# Substitutions in a nanobody directed at a Saprospira DinB-like protein

The site on the DinB-like domain-containing protein from Saprospira posed a mixed chemical problem: a binder had to cover hydrophobic side chains on helices and loops while accommodating the polar and charged groups beside them. All structures and binding effects described here were predicted, and none was measured.

Target sequence: MKNKTQKELLQELDRLLRRLSEIVERDFASLSPQQFNWKPSPKSWSIGECLDHLNIISAYYAGPLEQLLKKGRKAKKPKAEYYKAGILGRRFLQSVQLNEDNQLGLKMKSPKAYQPSQSQYVPASIIQPYLAYQEQFRDFLADAQALDINRYKLGIAILPLIKLRLGDMLRFLIYHNERHIVQAQRVQHQAAFPH

Starting nanobody: QVQLQESGGGLVQAGGSLRLSCAASGRTDSLIVDGWFRQAPGKEREFVTAISVDGSSTNYADSVKGRFTISRDNAKNTAYLQMNSLKPEDTAVYYCAGISLSPGDGGSITVYWGQGTQVTVSS

A model of the two together, with the target as the first chain:
Amino acid sequence: MKNKTQKELLQELDRLLRRLSEIVERDFASLSPQQFNWKPSPKSWSIGECLDHLNIISAYYAGPLEQLLKKGRKAKKPKAEYYKAGILGRRFLQSVQLNEDNQLGLKMKSPKAYQPSQSQYVPASIIQPYLAYQEQFRDFLADAQALDINRYKLGIAILPLIKLRLGDMLRFLIYHNERHIVQAQRVQHQAAFPH
Amino acid sequence: QVQLQESGGGLVQAGGSLRLSCAASGRTDSLIVDGWFRQAPGKEREFVTAISVDGSSTNYADSVKGRFTISRDNAKNTAYLQMNSLKPEDTAVYYCAGISLSPGDGGSITVYWGQGTQVTVSS
Repeated sequence: MKNKTQKELLQELDRLLRRLSEIVERDFASLSPQQFNWKPSPKSWSIGECLDHLNIISAYYAGPLEQLLKKGRKAKKPKAEYYKAGILGRRFLQSVQLNEDNQLGLKMKSPKAYQPSQSQYVPASIIQPYLAYQEQFRDFLADAQALDINRYKLGIAILPLIKLRLGDMLRFLIYHNERHIVQAQRVQHQAAFPH
Repeated sequence: QVQLQESGGGLVQAGGSLRLSCAASGRTDSLIVDGWFRQAPGKEREFVTAISVDGSSTNYADSVKGRFTISRDNAKNTAYLQMNSLKPEDTAVYYCAGISLSPGDGGSITVYWGQGTQVTVSS
């Protein structure tokens, strides 16, 4: 039962990216600068900061993913029938899919290189690169269809020693994207949010 | 929260061997890397070695390559450092480090440290 096909995983991730783009266009594209940059507390992220963080992560991985997929397609190796999550991949996914069952898992900060910029102001124009990255990552998912996503590995940004299988990396990055879009939606739904 | 407990340090003659252990407890399902650092008197803490929790990736400082081997037992959530051909220059307090993923932060990490174990290599 537990065996998800590679095709099913990549299609699931593609649908998720499409839905995230729709949410950003629907809910965030028309916000005023005040709304876009409003913070629930001094230590919490605004909607703008959530998107800025996602763009920073996407910018880091886009080049390496493109290179890996290009190399994999040239190798002409057989694609996999099934996706096989590794232990590292499961732990990375768990870190972004946890139900918020407690606040005791106190926020540990992203390394400074991947946090939003130091500016208190994030321009709404950052939405354009976000949407462009979603289209680029959807292209990566399409390219990955022809590869064995369990074979190829990519180093993670903060610890290049750690390499994830391609399927695990794509699954992690895209659910990480969703996590921060949901975070941004929660900001918008707070009672104090300026309307 | 991850707690780390080192063991296995001690006094050994040059050319000898020691095996350090680092047992992890708590939220161990968030760990992605186990590592070892060391600090000699009057010096800054320096990297020795690290291993991914799936065992597929290892890294060693040049000063220990070929002499030290890191390994991991996932069932016990324990990392091991086998130290062979020890030199007086290896004398230091050895610290276990664990790198953990933070929930919901998209790849942010926390480094947890053990209390350290003394390794002394006499000439």

Numbering runs sequentially along each chain and follows no antibody scheme. Initially, the binder's CDR1 and CDR2 loops lay around target L88, R91 and I162, while CDR3 reached target S95, M108, I158 and H176. At each step, a script made substitutions in the incumbent, the best binder so far.

Step 1. V33→I altered a CDR1 contact with target I162, and D105→Q replaced a CDR3 residue that grazed target H53, H176 and H180, among others. The binder bearing both was predicted to stick less well than the incumbent and was dropped. Its pose shifted: binder I33 added target L161, but Q105 had no stable partner. Neither substitution could be blamed alone.

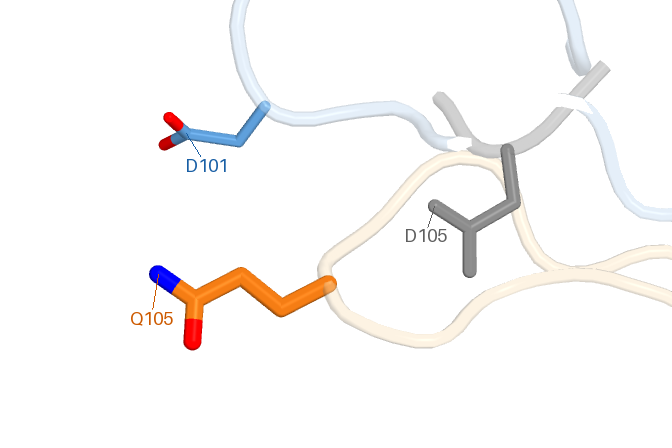
D105→Q near target D101, with the old binder overlaid on the new pose (old side chain gray, new orange, target residues blue). Each close-up shows one of several predicted models, with close polar atoms joined by dashes; the text follows the consensus of the predictions, so the two can differ.

Step 2. P103→F and G107→W enlarged CDR3 residues that lightly touched target S95 and K107, and target P111, I158 and F172, respectively. Their net effect was to leave predicted binding as it was, so the incumbent stayed. Binder F103 met target N102, while W107 lay against target I158 and F172 and hydrogen-bonded to H176. The contacts did not explain the lack of gain.

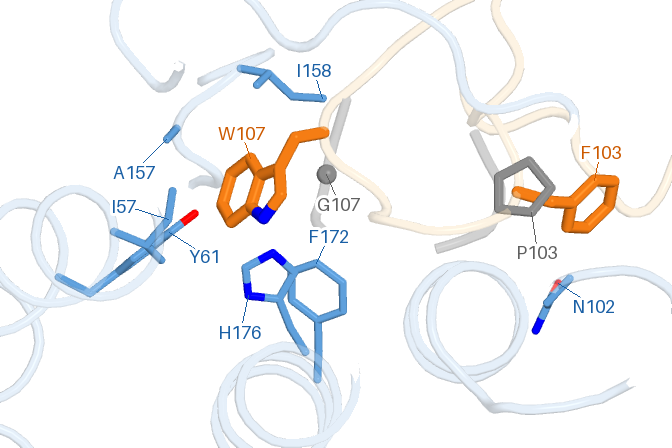
G107→W and P103→F with target N102, I158, F172 and H176.

Step 3. D105→Q, at the loose contact with the target's histidines, was paired with I109→Y, where isoleucine rested on target I158. The pair hurt predicted binding and was discarded. No reliable pose emerged to suggest why.

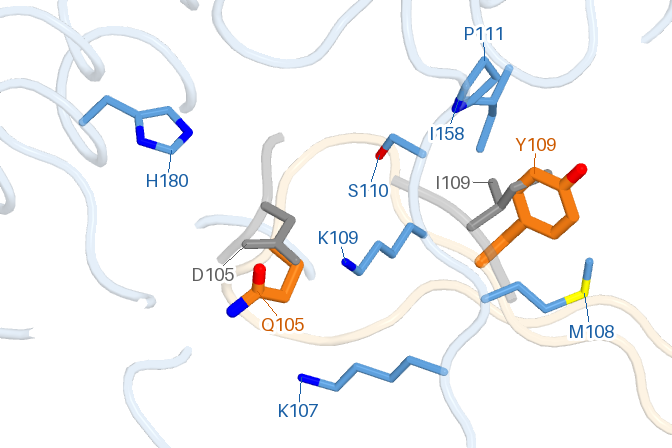
D105→Q and I109→Y with target M108, S110, I158 and H180.

Step 4. S30→I and L101→P were combined with D105→Q and G107→W. Binder S30 in CDR1 had no steady partner, L101 in CDR3 lay against target R91, F92 and S95, and the other two made only glancing contacts. When these entered the incumbent, modelled binding improved, and all four were carried forward. Binder W107 covered target I158 and F172, P101 kept target F92 and S95, and I109 gained a backbone-to-backbone hydrogen bond with target M108. Binder I30 and Q105 touched the target only lightly. Proline may have stiffened CDR3 in a shape that made the tryptophan useful, although no variant isolated this.

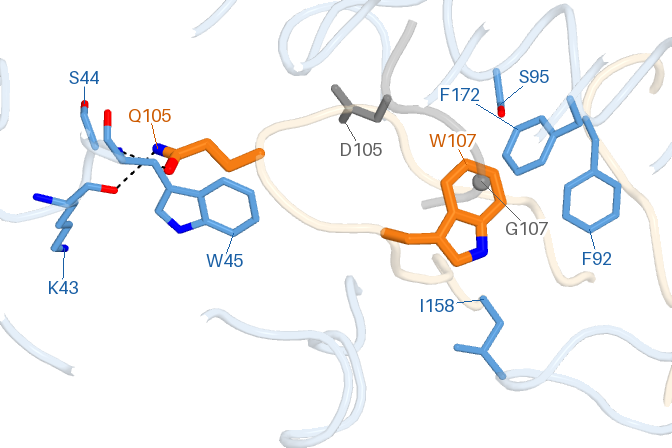
D105→Q and G107→W with target W45, F92, I158 and F172, the old binder overlaid on the new pose.

Step 5. S52→W replaced a CDR2 serine that brushed target L88, L161 and I162, and Q105→M a glutamine near target W45, H53, E100 and H180. Predicted engagement faded sharply, and the incumbent stood. The variant could not be placed with confidence. Tryptophan may have crowded the interface, or methionine may have suited its largely polar surroundings poorly.

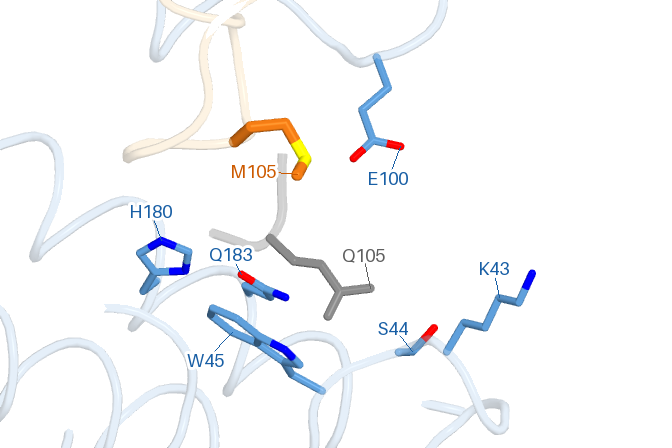
Q105→M with target W45, E100 and H180, the variant overlaid on the earlier pose.

Step 6. R27→Y and I32→W in CDR1 accompanied I109→L and T110→Q in CDR3. Binder R27 skimmed target Q94 and L98, I32 contacted target L88, F92 and I162, I109 lay on target M108, I158 and L159, and T110 met target G105 and K107. Set against the incumbent, the variant was far inferior in computed binding and was rejected. It lacked a dependable pose. Excess bulk at binder position 32 was one possible cause.

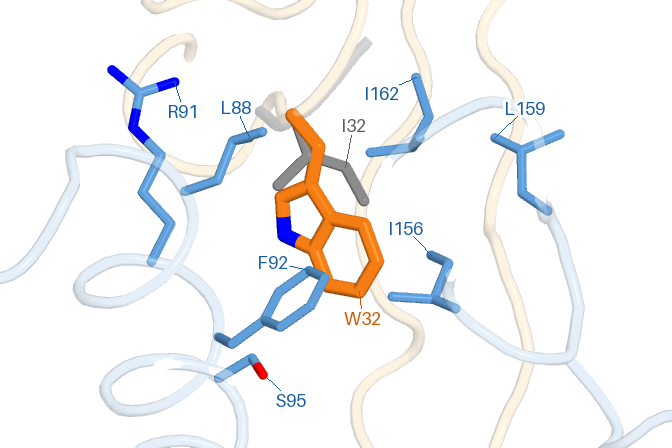
I32→W with target L88, F92, L159 and I162.

Step 7. S108→N changed a contact with target S110, and I109→S removed the hydrophobic side chain beside target M108, I158 and L159. The binder bearing them was expected to stick far worse and was dropped. Its placement was uncertain, but serine could plausibly cover little of that nonpolar patch.

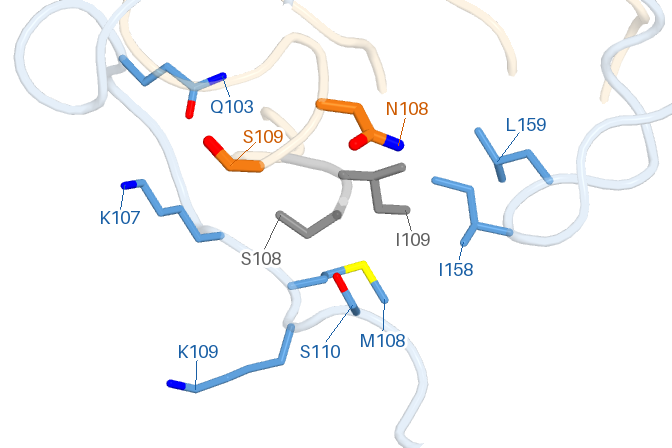
I109→S and S108→N with target M108, S110, I158 and L159, the variant overlaid on the earlier pose.

Step 8. I99→P altered a CDR3 residue that grazed target L159, and W107→F shrank the ring system on target I158 and F172. Together they reduced predicted binding and were not kept. The binder adopted another pose, with P99 on target S125 and I126 and F107 on target Y60 and Y114. Either the constrained backbone or the smaller ring might have undermined the earlier arrangement.

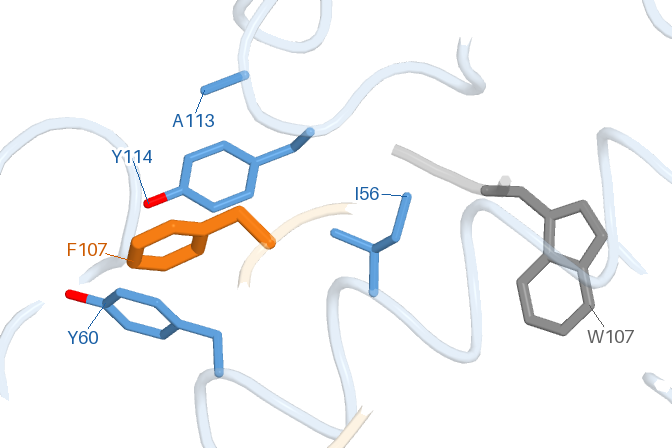
W107→F with target Y60 and Y114, the old binder overlaid on the new pose.

Step 9. P103→F replaced a proline now lying against target L98, N99 and Q103, and I109→Y enlarged the residue on target M108, I158 and L159. The pair helped predicted binding, giving a new incumbent. Binder F103 settled among target F92, S95, V96, F172 and H176, and its backbone hydrogen-bonded to target R179 and H180. Binder Y109 preserved the isoleucine's contacts, while S102 and G104 gained hydrogen bonds to target E100. Burial of the phenyl ring was a plausible but unisolated cause. Both substitutions had appeared without benefit in steps 2 and 3, suggesting that the surrounding loop mattered.

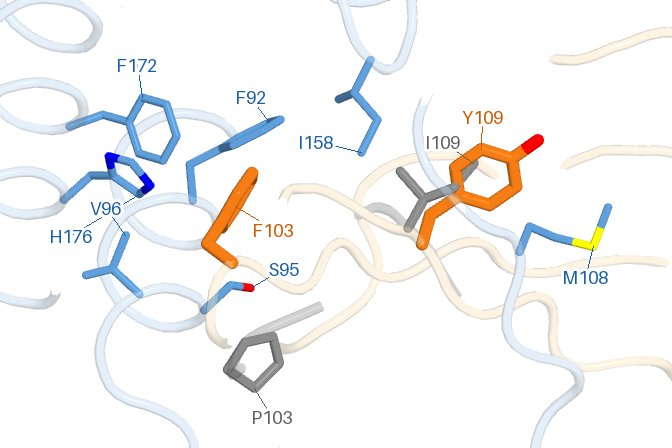
P103→F and I109→Y with target F92, V96, M108, I158 and F172.

Step 10. V53→I and D54→G changed CDR2 residues that both touched target L88, the valine also reaching R91. When they were introduced, modelled binding weakened, and the incumbent remained. Binder I53 added target I87, but G54 lost target L88. That loss, or glycine's flexibility, may have outweighed the added packing.

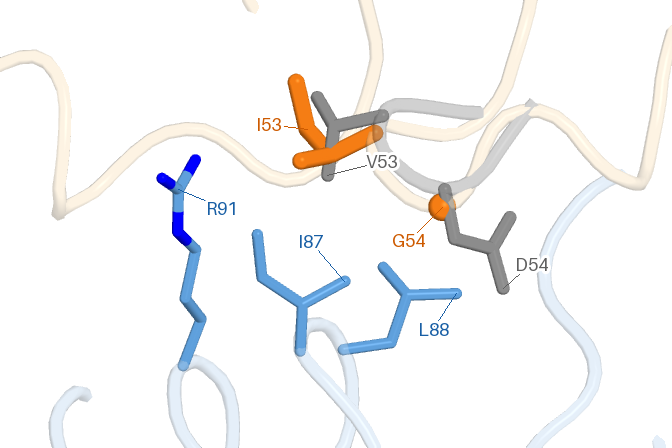
V53→I and D54→G with target I87, L88 and R91.

Step 11. G104→M replaced a glycine whose backbone bonded to target E100, and Y109→F removed the hydroxyl from the ring on target M108, I158 and L159. Predicted engagement faded, and the variant was set aside. Binder M104 lay against target N99 and E100, while F109 kept its backbone bond to target M108 but lost the packing there. Hydrogen bonds to target R91, E100 and H180 disappeared, perhaps costing more than a new one to target N102 returned.

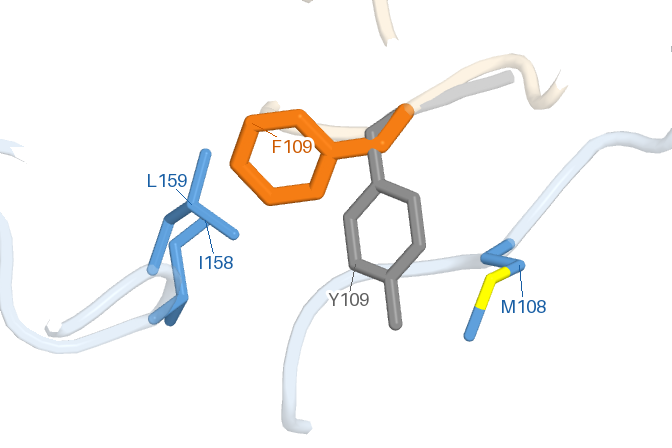
Y109→F with target M108, I158 and L159.

Step 12. I32→V shortened a side chain touching target L88, F92, L159 and I162, and G104→A added a methyl group at the backbone contact with target E100. Compared with the incumbent, the variant was superior in computed binding and replaced it. Binder V32 kept all those partners except target L159, and A104 rested on target E100. Several hydrogen bonds were lost, so the contacts did not readily explain the gain. Alanine may have steadied the loop without methionine's bulk.

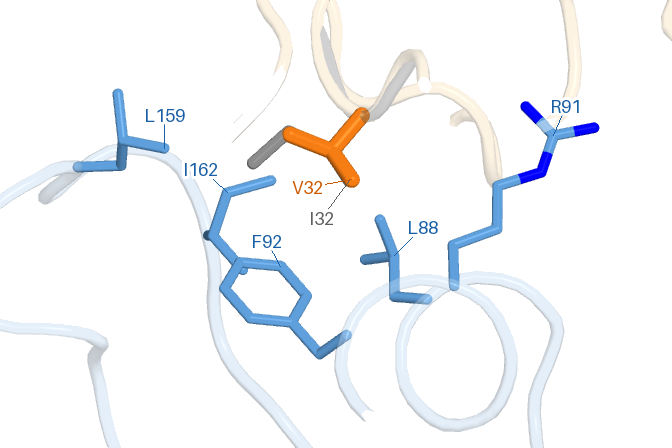
I32→V with target L88, F92, L159 and I162.

Step 13. D34→T changed a CDR1 residue with no stable target partner, and S56→D a CDR2 serine that just reached target K153. The binder bearing both was predicted to stick about as well as the incumbent, which was retained. Binder T34 remained unengaged, and D56 formed a salt bridge with target K153. The cost of stripping water from the charges may have offset their attraction.

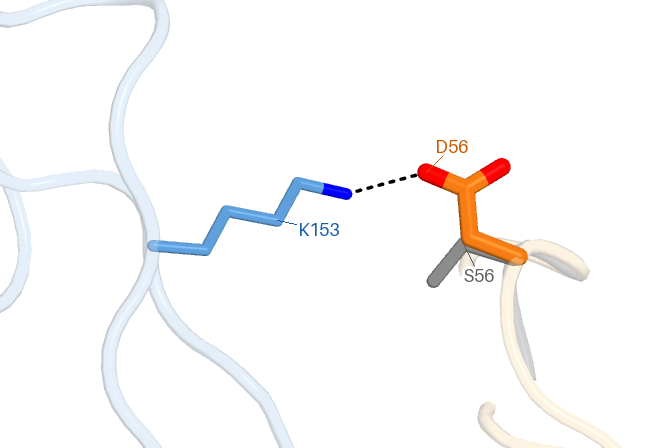
S56→D with target K153.

Step 14. I99→K, G106→L, Y109→M and T110→V all fell in CDR3. Binder I99 contacted target L159, G106 skirted target W45, H53, Y114 and Q115, Y109 lay on target M108 and L159, and T110 met target G105. The combination greatly reduced predicted binding and was discarded. No trustworthy pose resulted. A charge beside target L159 or crowding at the former glycine could have contributed.

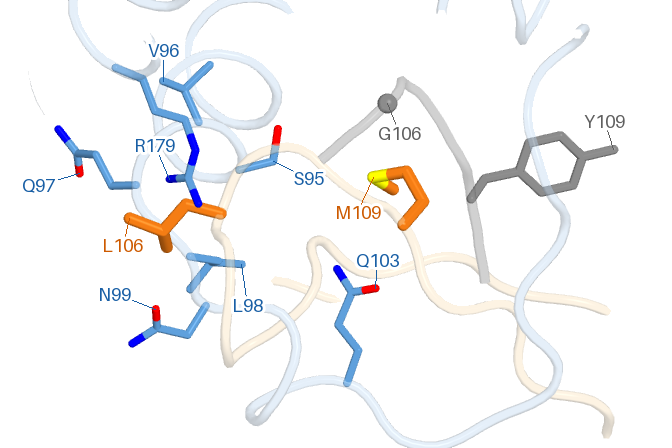
Y109→M and G106→L with target S95, V96, L98 and R179, the variant overlaid on the earlier pose.

Step 15. L31→P replaced a CDR1 residue whose backbone bonded to target R91, and N59→D a CDR2 residue marginally touching target L161. The pair badly hurt predicted binding and was rejected. The pose was unresolved. Proline may have distorted CDR1, or the new charge may have been unfavorable beside leucine.

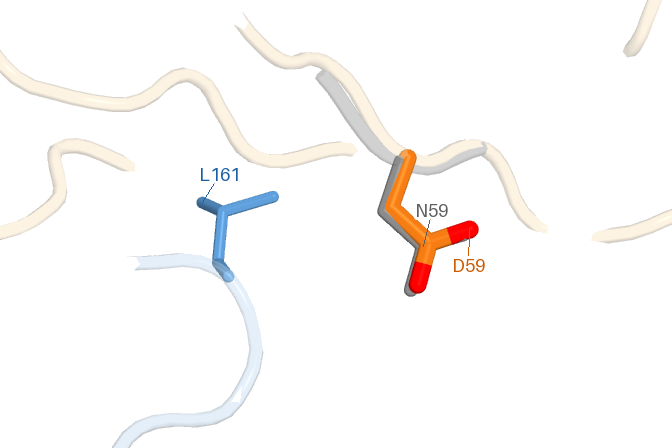
N59→D with target L161, the variant overlaid on the earlier pose.

The best design came from step 12 and was predicted to bind far better than the start. It carried S30→I, I32→V, L101→P, P103→F, G104→A, D105→Q, G107→W and I109→Y.

Final sequence: QVQLQESGGGLVQAGGSLRLSCAASGRTDILVVDGWFRQAPGKEREFVTAISVDGSSTNYADSVKGRFTISRDNAKNTAYLQMNSLKPEDTAVYYCAGISPSFAQGWSYTVYWGQGTQVTVSS

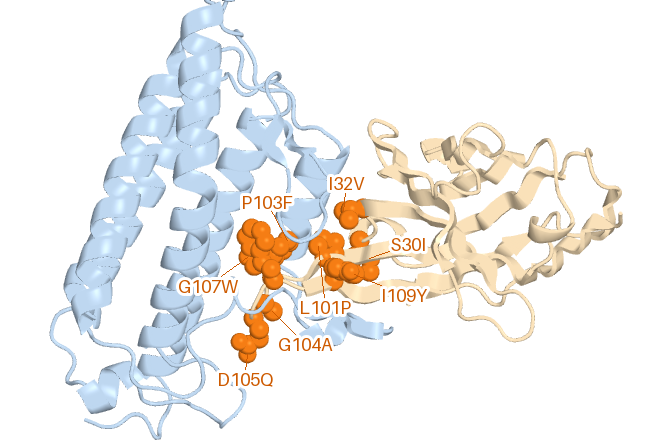
The final complex, with the target pale blue, the binder pale orange and side chains that differ from the start as orange spheres.

Overall, the predictions favored an aromatic CDR3, although substitutions were always assessed in groups. In the confidently modelled final interface, binder F103 covered target F92, V96 and F172, and binder W107 lay among target I57, Y61, I158, F172 and L173 while hydrogen-bonding to H176. Binder Y109 covered target M108 and L159, and the backbones of binder Y109 and V111 paired with target M108 and L106. The favored loop also had proline at 101, a small alanine at 104 and a polar glutamine at 105, which bonded to target K43 and W45.

Outside CDR3, the predictions favored compact valines at binder positions 32, 33 and 53, against the patch formed by target L88, F92, L161 and I162, with CDR1 backbone bonds to target R91 preserved. They gave no reward to the variant with a salt bridge to target K153. They disfavored combinations that gave the binder tryptophan at 32 or 52, proline at 31 or 99, glycine at 54, long side chains at 104 or 106, or serine, leucine, methionine or phenylalanine at 109.